Q: The target is a DUF982 domain-containing protein from the Rhizobium/Agrobacterium group: MFRRYVRDYDLPLLGGDMDMCQKVFDIVCAQLHIEAGSELESRLAANIIQFYKQGFPSEPQLMIMARTVAIS

The starting antibody Fv is: VH: QVQLVQSGAEVKKPGSSVKVSCKASGYTFSDFAIEWVRQAPGQGLEWMGIIVPKRGTTDYNQRFKGRVTITADESTSTAYMELSSLRSEDTAVYYCARPKKGGLGAFELWGQGTLVTVSS VL: DIVMTQTPLSLSVTPGQPASISCRSSQSLLDSYGNILVHWYLQKPGQSPQLLIYEVSKRASGVPDRFSGSGSGTDFTLKISRVEAEDVGVYYCMQFSSSLTTFGQGTKLEIK

The predicted pose of the binder on its target:
Amino acid sequence: MFRRYVRDYDLPLLGGDMDMCQKVFDIVCAQLHIEAGSELESRLAANIIQFYKQGFPSEPQLMIMARTVAIS
Amino acid sequence: QVQLVQSGAEVKKPGSSVKVSCKASGYTFSDFAIEWVRQAPGQGLEWMGIIVPKRGTTDYNQRFKGRVTITADESTSTAYMELSSLRSEDTAVYYCARPKKGGLGAFELWGQGTLVTVSS
Amino acid sequence: DIVMTQTPLSLSVTPGQPASISCRSSQSLLDSYGNILVHWYLQKPGQSPQLLIYEVSKRASGVPDRFSGSGSGTDFTLKISRVEAEDVGVYYCMQFSSSLTTFGQGTKLEIK
């Protein structure tokens, strides 16, 4: 669950875009078969949050970044 | 024994809808995405969309302009792809596929394909 | 959308001879973030596609070592060192780097 990685001070910033971030997280985890509770899962979540905060990307931009991070 | 088994061939009229099933066996259904790909006769492969069964999360190729709906039923380990407002150019073999564990989006497991013929 | 362009579209090979199939992406959205990942599939006559090569160069389970993949940036290649009769079919590249998964047009391989 992506929400468990969101700190309380980031909740207001994400707002309605929480659903977008959750969608990107779900798709990438399932396509790459990222294990629940793994370090890769937590790293993916952290990078999605940071990329969102840096530029407020579109969903396609966020998807590309998330896949790139999971590949690395 | 790990497999995706799809529903049988269908003949449809223009303007109607088709719903193709994809039943998974031999693995934990909710752990993997199911993705849909079609192939028109004599043509290449076209990605249609994805579902993550655990949460029902979907994403679609916008070329279909909202005509595609992908769903999953965890209790039967079955994914469904519904294509509405059918046109003759929707005649194709429709495949479901599952990503490879650790394979970075590669489709390791494919259903046998379902021929959908759209004719008047 | 990233367009994947395969060359040649058709290839006729004498058994035992090498074959090479090229796949080029229209752009590299990952130059800023990493590498484009390309996978290769074979669709034998009357069958579903099967995975041959994933992550540019890794052979899928059960794929003979005469198949190899390489490439970077926008240019990727599938090579068969010695073509055999069971290699007949249509070869597709696929990219997994954009928000939309796309395939090449296919390369039909036939035996002379």

Where do they meet?

A: Mainly on the target's helices. The heavy chain covers K23 to Q31 and the loop residue H33, while the light chain reaches P60, R67 and I71. Antibody residues carry H: or L:, target residues have no prefix, and numbering is sequential along each chain. All structures and binding outcomes here are computed, not measured.

Q: What happens with H:P99->E and L:F96->I?

A: Both original residues touch Q31, and the phenylalanine also meets L32 and R67. The mutant is expected to be a weaker binder. It has no reliable placement, so contacts cannot explain why.

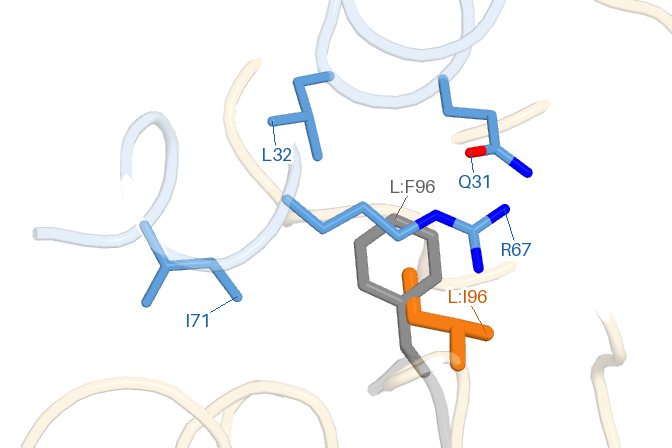
L:F96->I is overlaid on the parent's pose near Q31, L32, R67 and I71, with the old side chain gray, the new orange and target residues blue. Only one of the repeated predictions is pictured each time, with dashes for its possible hydrogen bonds; a bond that most other predictions lack is treated as absent in the text.

Q: And H:R55->N with L:F96->L?

A: The arginine touches M1 and Q22 and forms a salt bridge with D26; the phenylalanine meets Q31, L32 and R67. Predicted binding is about the same. Asparagine hydrogen-bonds to D26, while leucine loses L32 but bonds to R67 through its backbone, so gains may offset losses. The parent sequence stays.

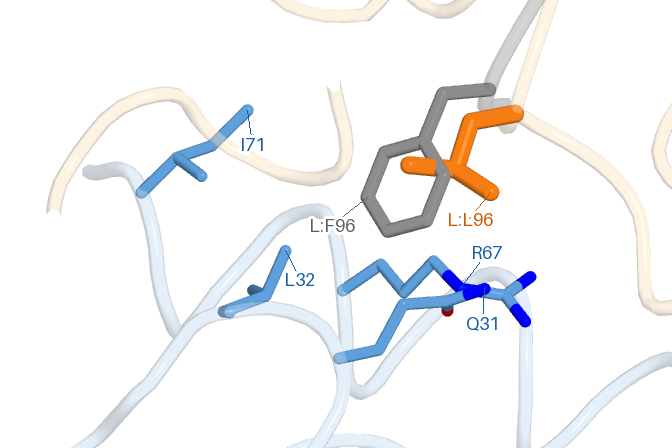
L:F96->L is shown with Q31, L32, R67 and I71.

Q: What about H:D31->Y and H:T57->Y?

A: The aspartate grazes H33, and the threonine sits against K23, D26 and I27, hydrogen-bonding to D26. A much weaker binder is expected. No dependable pose emerges, though tyrosine may be too bulky for the threonine's place.

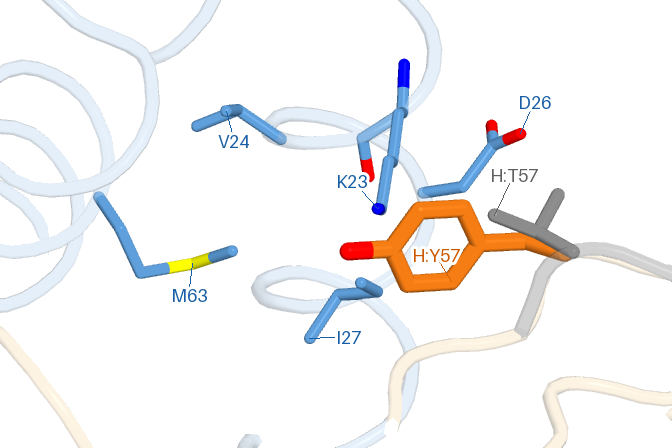
H:T57->Y is overlaid on the parent's pose near K23, D26 and I27.

Q: What does L:L37->I do?

A: The leucine rests on I71. This mutant is expected to be a stronger binder and becomes the parent sequence. Isoleucine keeps that contact, and the L:F96 backbone gains a hydrogen bond to R67. Branching nearer the backbone may settle the neighboring loops.

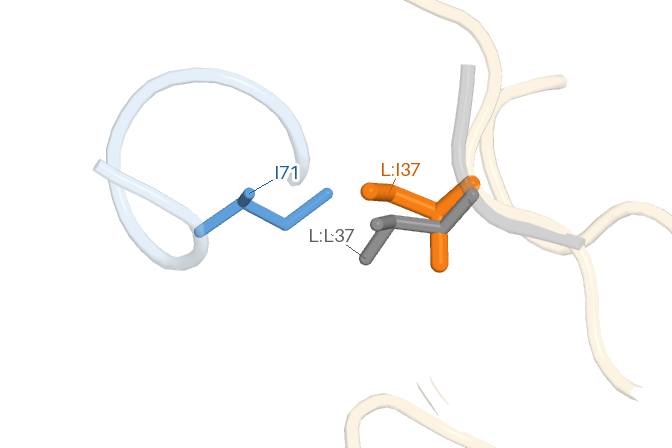
L:L37->I is shown beside I71.

Q: How about H:L104->K with L:V38->L?

A: H:L104 touches L32 and I71, while L:V38 has no lasting target contact. Expected binding is similar, so neither is kept. Lysine gives up L32 but still touches I71 and hydrogen-bonds to its backbone, possibly an even trade. L:L38 stays off the target.

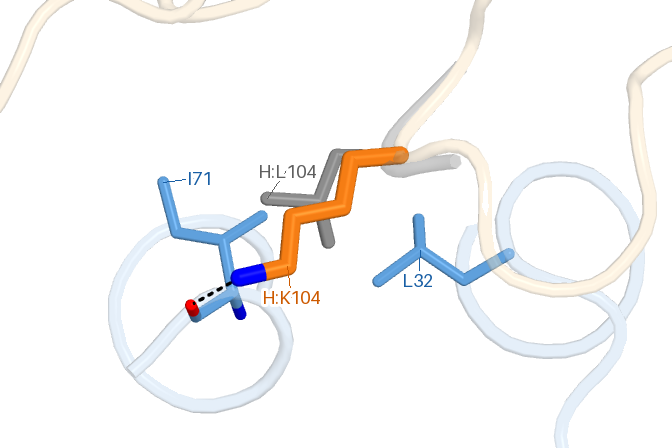
H:L104->K is shown with L32 and I71.

Q: And H:K100->E with H:K101->H?

A: The first lysine brushes Q31, and the second lies against H33. The mutant is expected to be a far weaker binder. Both contacts persist, so the cause may be charge: a more negative loop could suit the nearby E35 poorly.

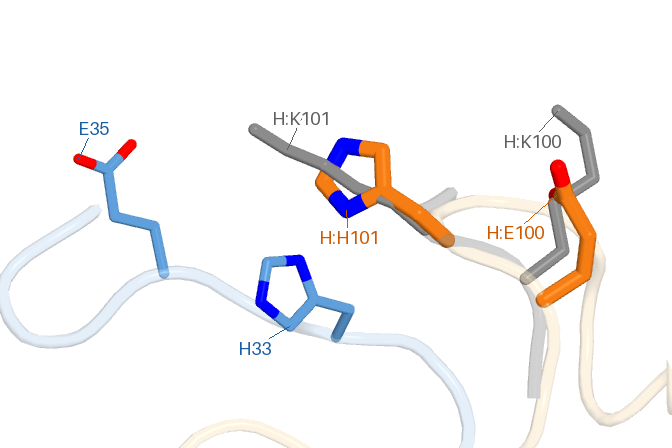
H:K100->E and H:K101->H are shown with H33 and E35.

Q: What about H:R55->Y alone?

A: This removes the arginine that touches M1 and Q22 and pairs with D26. The prediction is a much weaker binder. There is no trustworthy pose, but losing the salt bridge is a plausible cause.

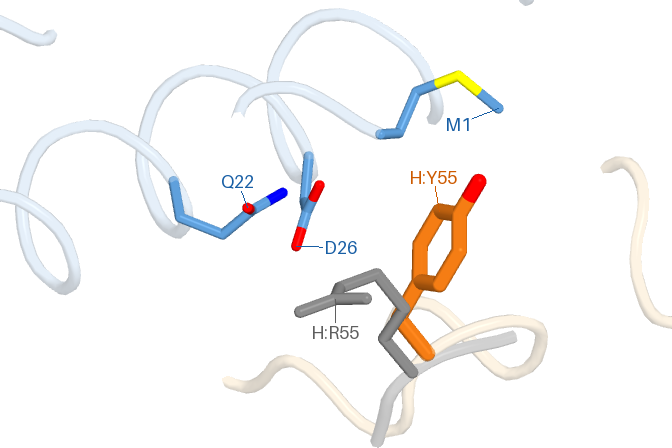
H:R55->Y is shown with M1, Q22 and D26.

Q: And L:S97->M?

A: The serine only skims I64, R67 and I71. The mutant is expected to bind comparably, and the parent sequence stands. Methionine reaches onto I71, apparently too little to matter alone.

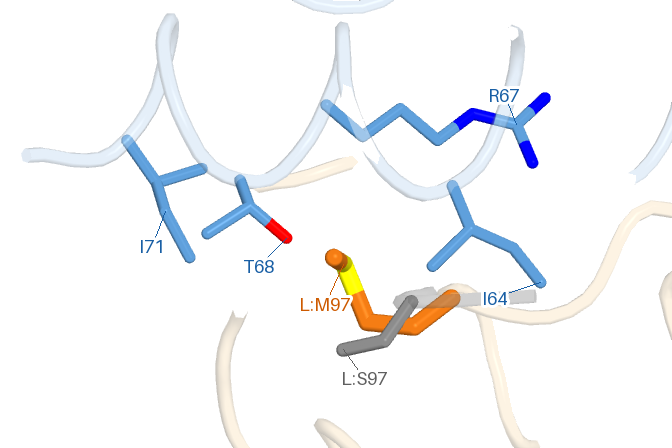
L:S97->M is shown with I64, R67, T68 and I71.

Q: What if H:L104->K and L:S97->M come together?

A: The leucine contacts L32 and I71, and the serine skims I64, R67 and I71. This pair is expected to make a stronger binder, and both enter the parent sequence. Both new side chains touch I71, with lysine bonding to its backbone. L:N35 also gains I71, L:D31 gains T68 and H:V52 gains D26. Neither replacement helps in its earlier setting, so they may cooperate.

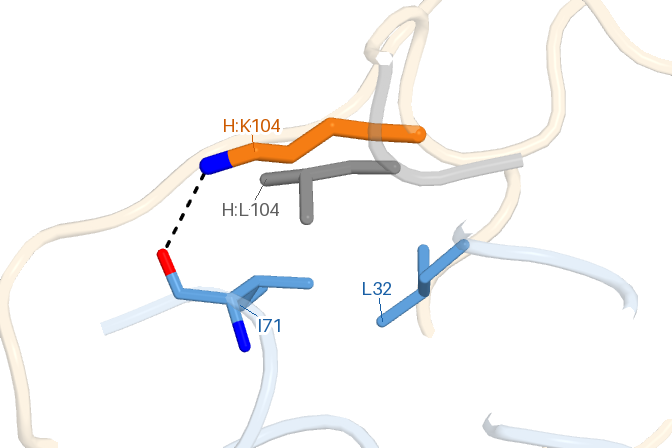
H:L104->K is shown beside L32 and I71.

Q: What comes of H:D31->S and L:S99->L?

A: The aspartate grazes H33, and the serine touches P60 and M63. A stronger binder is expected, and this becomes the parent sequence. H:S31 bonds to H33 through its backbone, and leucine spans P60, M63 and I64, although L:M97 leaves I71 and H:D59 leaves I27. Leucine probably suits that nonpolar patch, but either replacement could account for the gain.

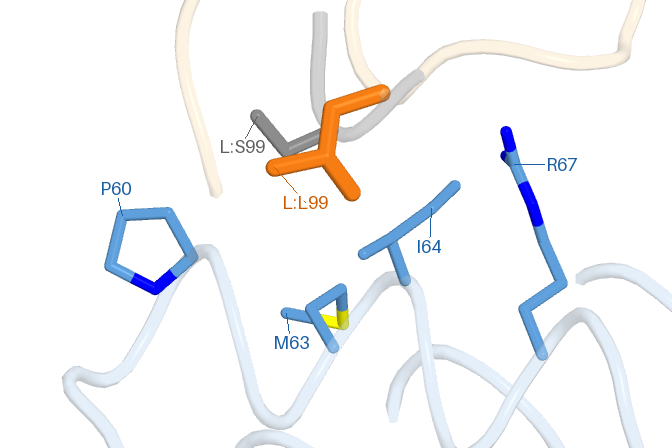
L:S99->L is shown with P60, M63, I64 and R67.

Q: And L:V56->A?

A: The valine makes no consistent target contact. The mutant is expected to be a much weaker binder. Alanine makes none either, but L:D31, L:Y33 and L:N35 lose T68, V69 and I71, respectively. The valine may brace their loop.

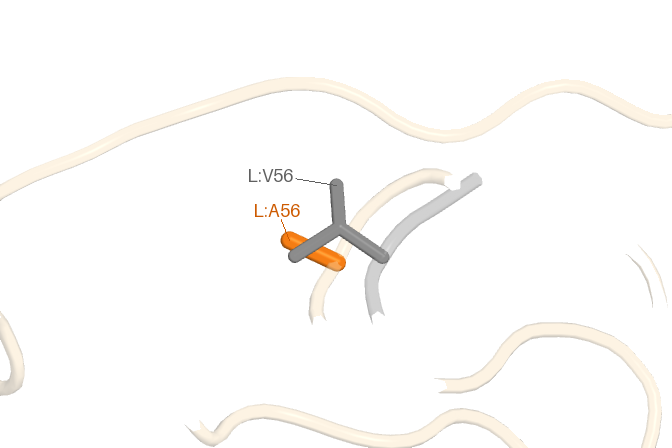
L:V56->A is shown with no target residue close enough to draw.

Q: What about L:D31->G with L:I37->V?

A: The aspartate lies on T68 and the isoleucine on I71. Here a weaker binder is expected. Valine retains I71, but glycine loses T68, neighbors lose contacts with I71 and S72, and L:F96 loses its bond to R67. The smaller residues may loosen the loop, outweighing new packing by L:F96 and L:M97.

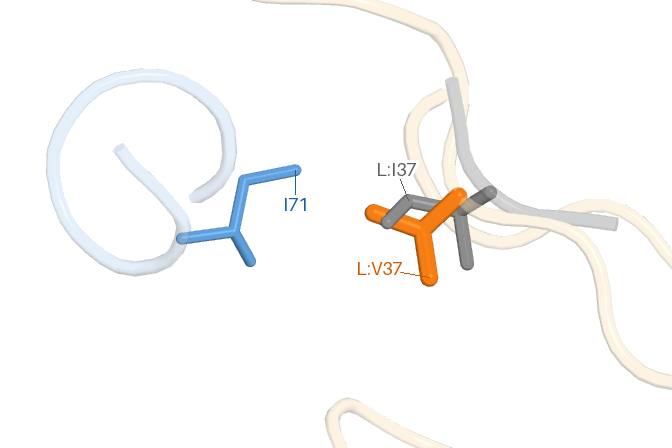
L:I37->V is shown beside I71.

Q: And H:V52->R with H:T57->K?

A: The valine covers D26, I27 and A30, while the threonine touches K23 and I27 and bonds to D26. This is expected to be a far weaker binder. Its placement is uncertain; long side chains may crowd the helix despite D26's opposite charge.

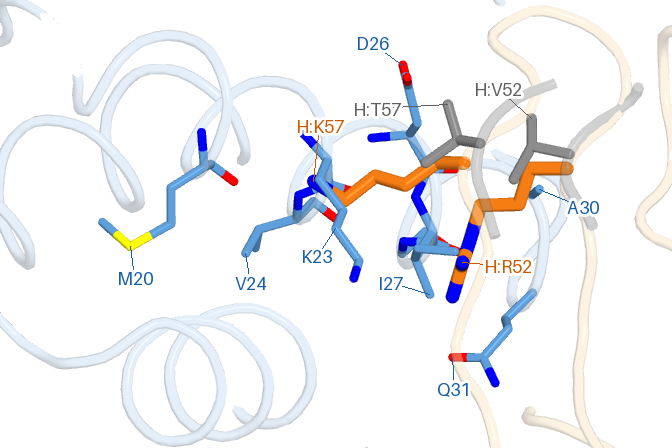
H:V52->R and H:T57->K are overlaid on the parent's pose near K23, D26, I27 and A30.

Q: How do H:R55->Q and L:S98->G fare?

A: The arginine touches Q22 and pairs with D26, and the serine's backbone bonds to R67. The mutant is expected to be a much weaker binder. Glutamine touches D26 without a salt bridge. Glycine keeps its bond, but those from H:T58 to K23 and L:F96 to R67 disappear. Lost charge, added flexibility or both could be responsible.

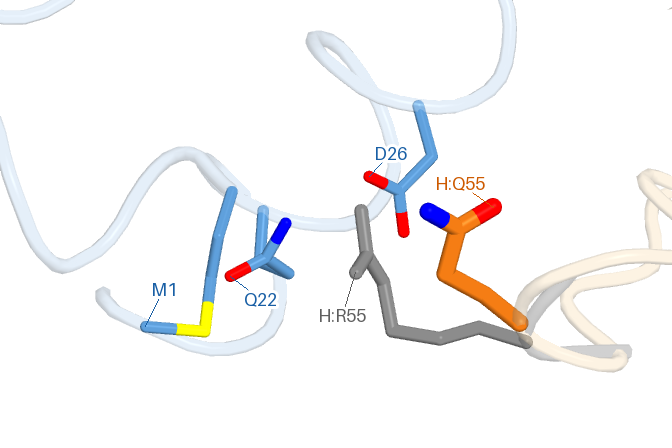
H:R55->Q is shown with M1, Q22 and D26.

Q: And H:A33->V with L:S98->G?

A: The alanine sits on A30, and the serine bonds to R67. Again, a far weaker binder is expected. Valine adds Q31, but H:I50, H:V52 and H:P99 each lose a contact, as though it pushes the helix away. Glycine loses the R67 bond here. It appears in both of these mutants but never alone, so its share is unclear.

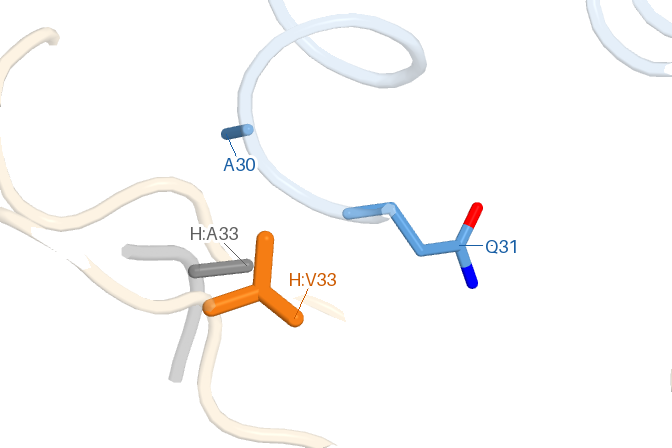
H:A33->V is shown with A30 and Q31.

Q: What about H:F32->E and L:L99->V?

A: The phenylalanine touches H33, and the leucine covers P60, M63 and I64. Predicted binding is essentially unchanged, leaving the parent sequence in place. Both new residues keep those partners, suggesting some latitude. A backbone bond to H33 shifts from H:S31 to H:P99.

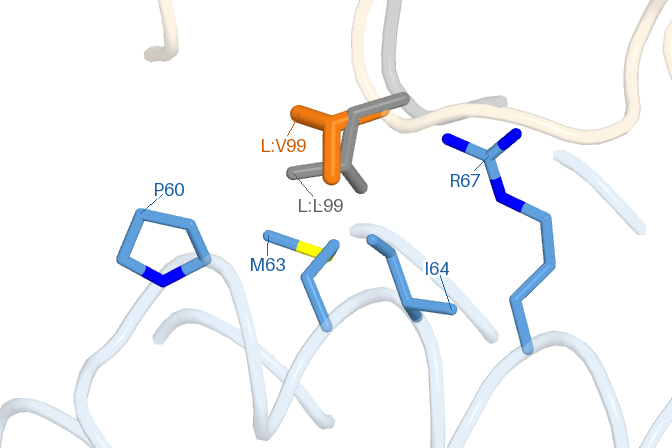
L:L99->V is shown with P60, M63, I64 and R67.

Q: And H:R55->K with H:G105->F?

A: The arginine meets Q22 and D26, while the glycine hardly reaches Q31 and L32. The mutant is expected to be a similar binder and is not kept. Lysine preserves the salt bridge, and phenylalanine contacts Q31, L32, R67 and I71. Losses elsewhere, including the bond from H:T57 to D26, may cancel that added packing.

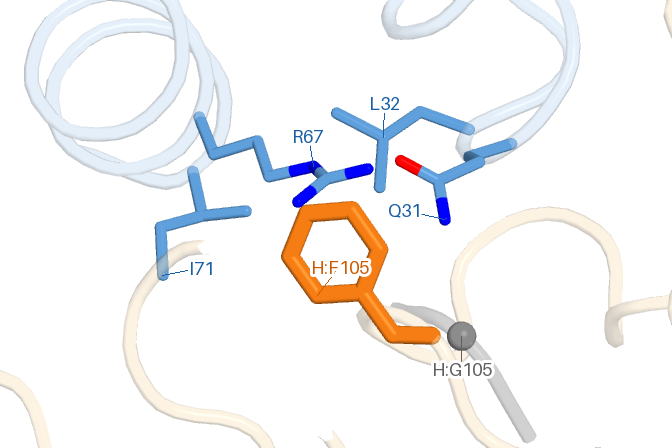
H:G105->F is shown with Q31, L32, R67 and I71.

Q: What happens with H:V52->N and L:L99->V?

A: The valine covers D26, I27 and A30, and the leucine P60, M63 and I64. Expected binding is about level, so the parent sequence stays. Asparagine keeps A30 and bonds to the D26 backbone, while L:V99 holds only P60. The new bond may compensate for lost contacts.

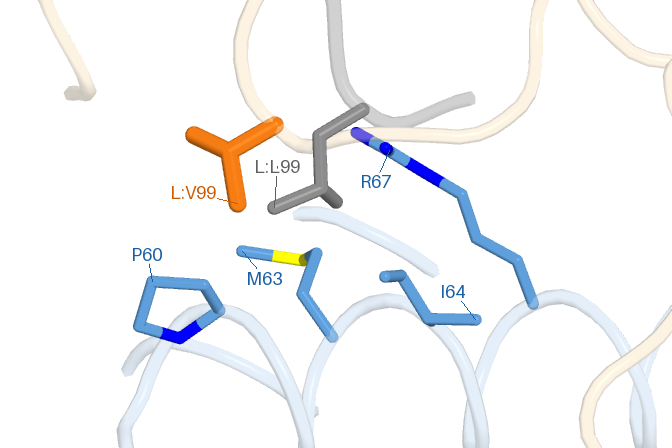
L:L99->V is shown beside P60, M63, I64 and R67.

Q: Which design is best overall?

A: The one carrying H:D31->S, H:L104->K, L:L37->I, L:S97->M and L:S99->L. It is expected to be a far stronger binder than the start, with moderate confidence in the modelled interface.

Its sequence is: VH: QVQLVQSGAEVKKPGSSVKVSCKASGYTFSSFAIEWVRQAPGQGLEWMGIIVPKRGTTDYNQRFKGRVTITADESTSTAYMELSSLRSEDTAVYYCARPKKGGKGAFELWGQGTLVTVSS VL: DIVMTQTPLSLSVTPGQPASISCRSSQSLLDSYGNIIVHWYLQKPGQSPQLLIYEVSKRASGVPDRFSGSGSGTDFTLKISRVEAEDVGVYYCMQFMSLLTTFGQGTKLEIK

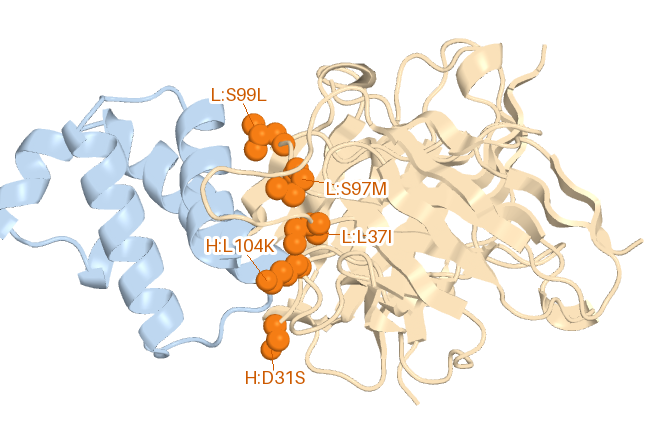
The final complex shows the target in pale blue and the binder in pale orange, with replaced side chains as orange spheres.

Q: What does this target want from a binder?

A: Along K23 to Q31, the predictions favor compact residues such as H:A33, H:V52 and H:T57, plus a partner for D26. H:R55 supplies that, with lysine or asparagine tolerated in paired replacements. Near H33 and E35, they favor keeping H:K100 and H:K101 positive.

Around I71, they favor branched L:I37 and the combination of H:K104 with L:M97. R67 takes backbone hydrogen bonds from L:F96 and L:S98, and the P60, M63 and I64 patch appears to suit a nonpolar residue like L:L99.

They argue against tyrosine in place of H:R55 and against trimming L:V56, even though it lies off the interface. Less certainly, because those replacements come in pairs, they disfavor bulk against the D26 helix and glycine in the light chain's contact loops.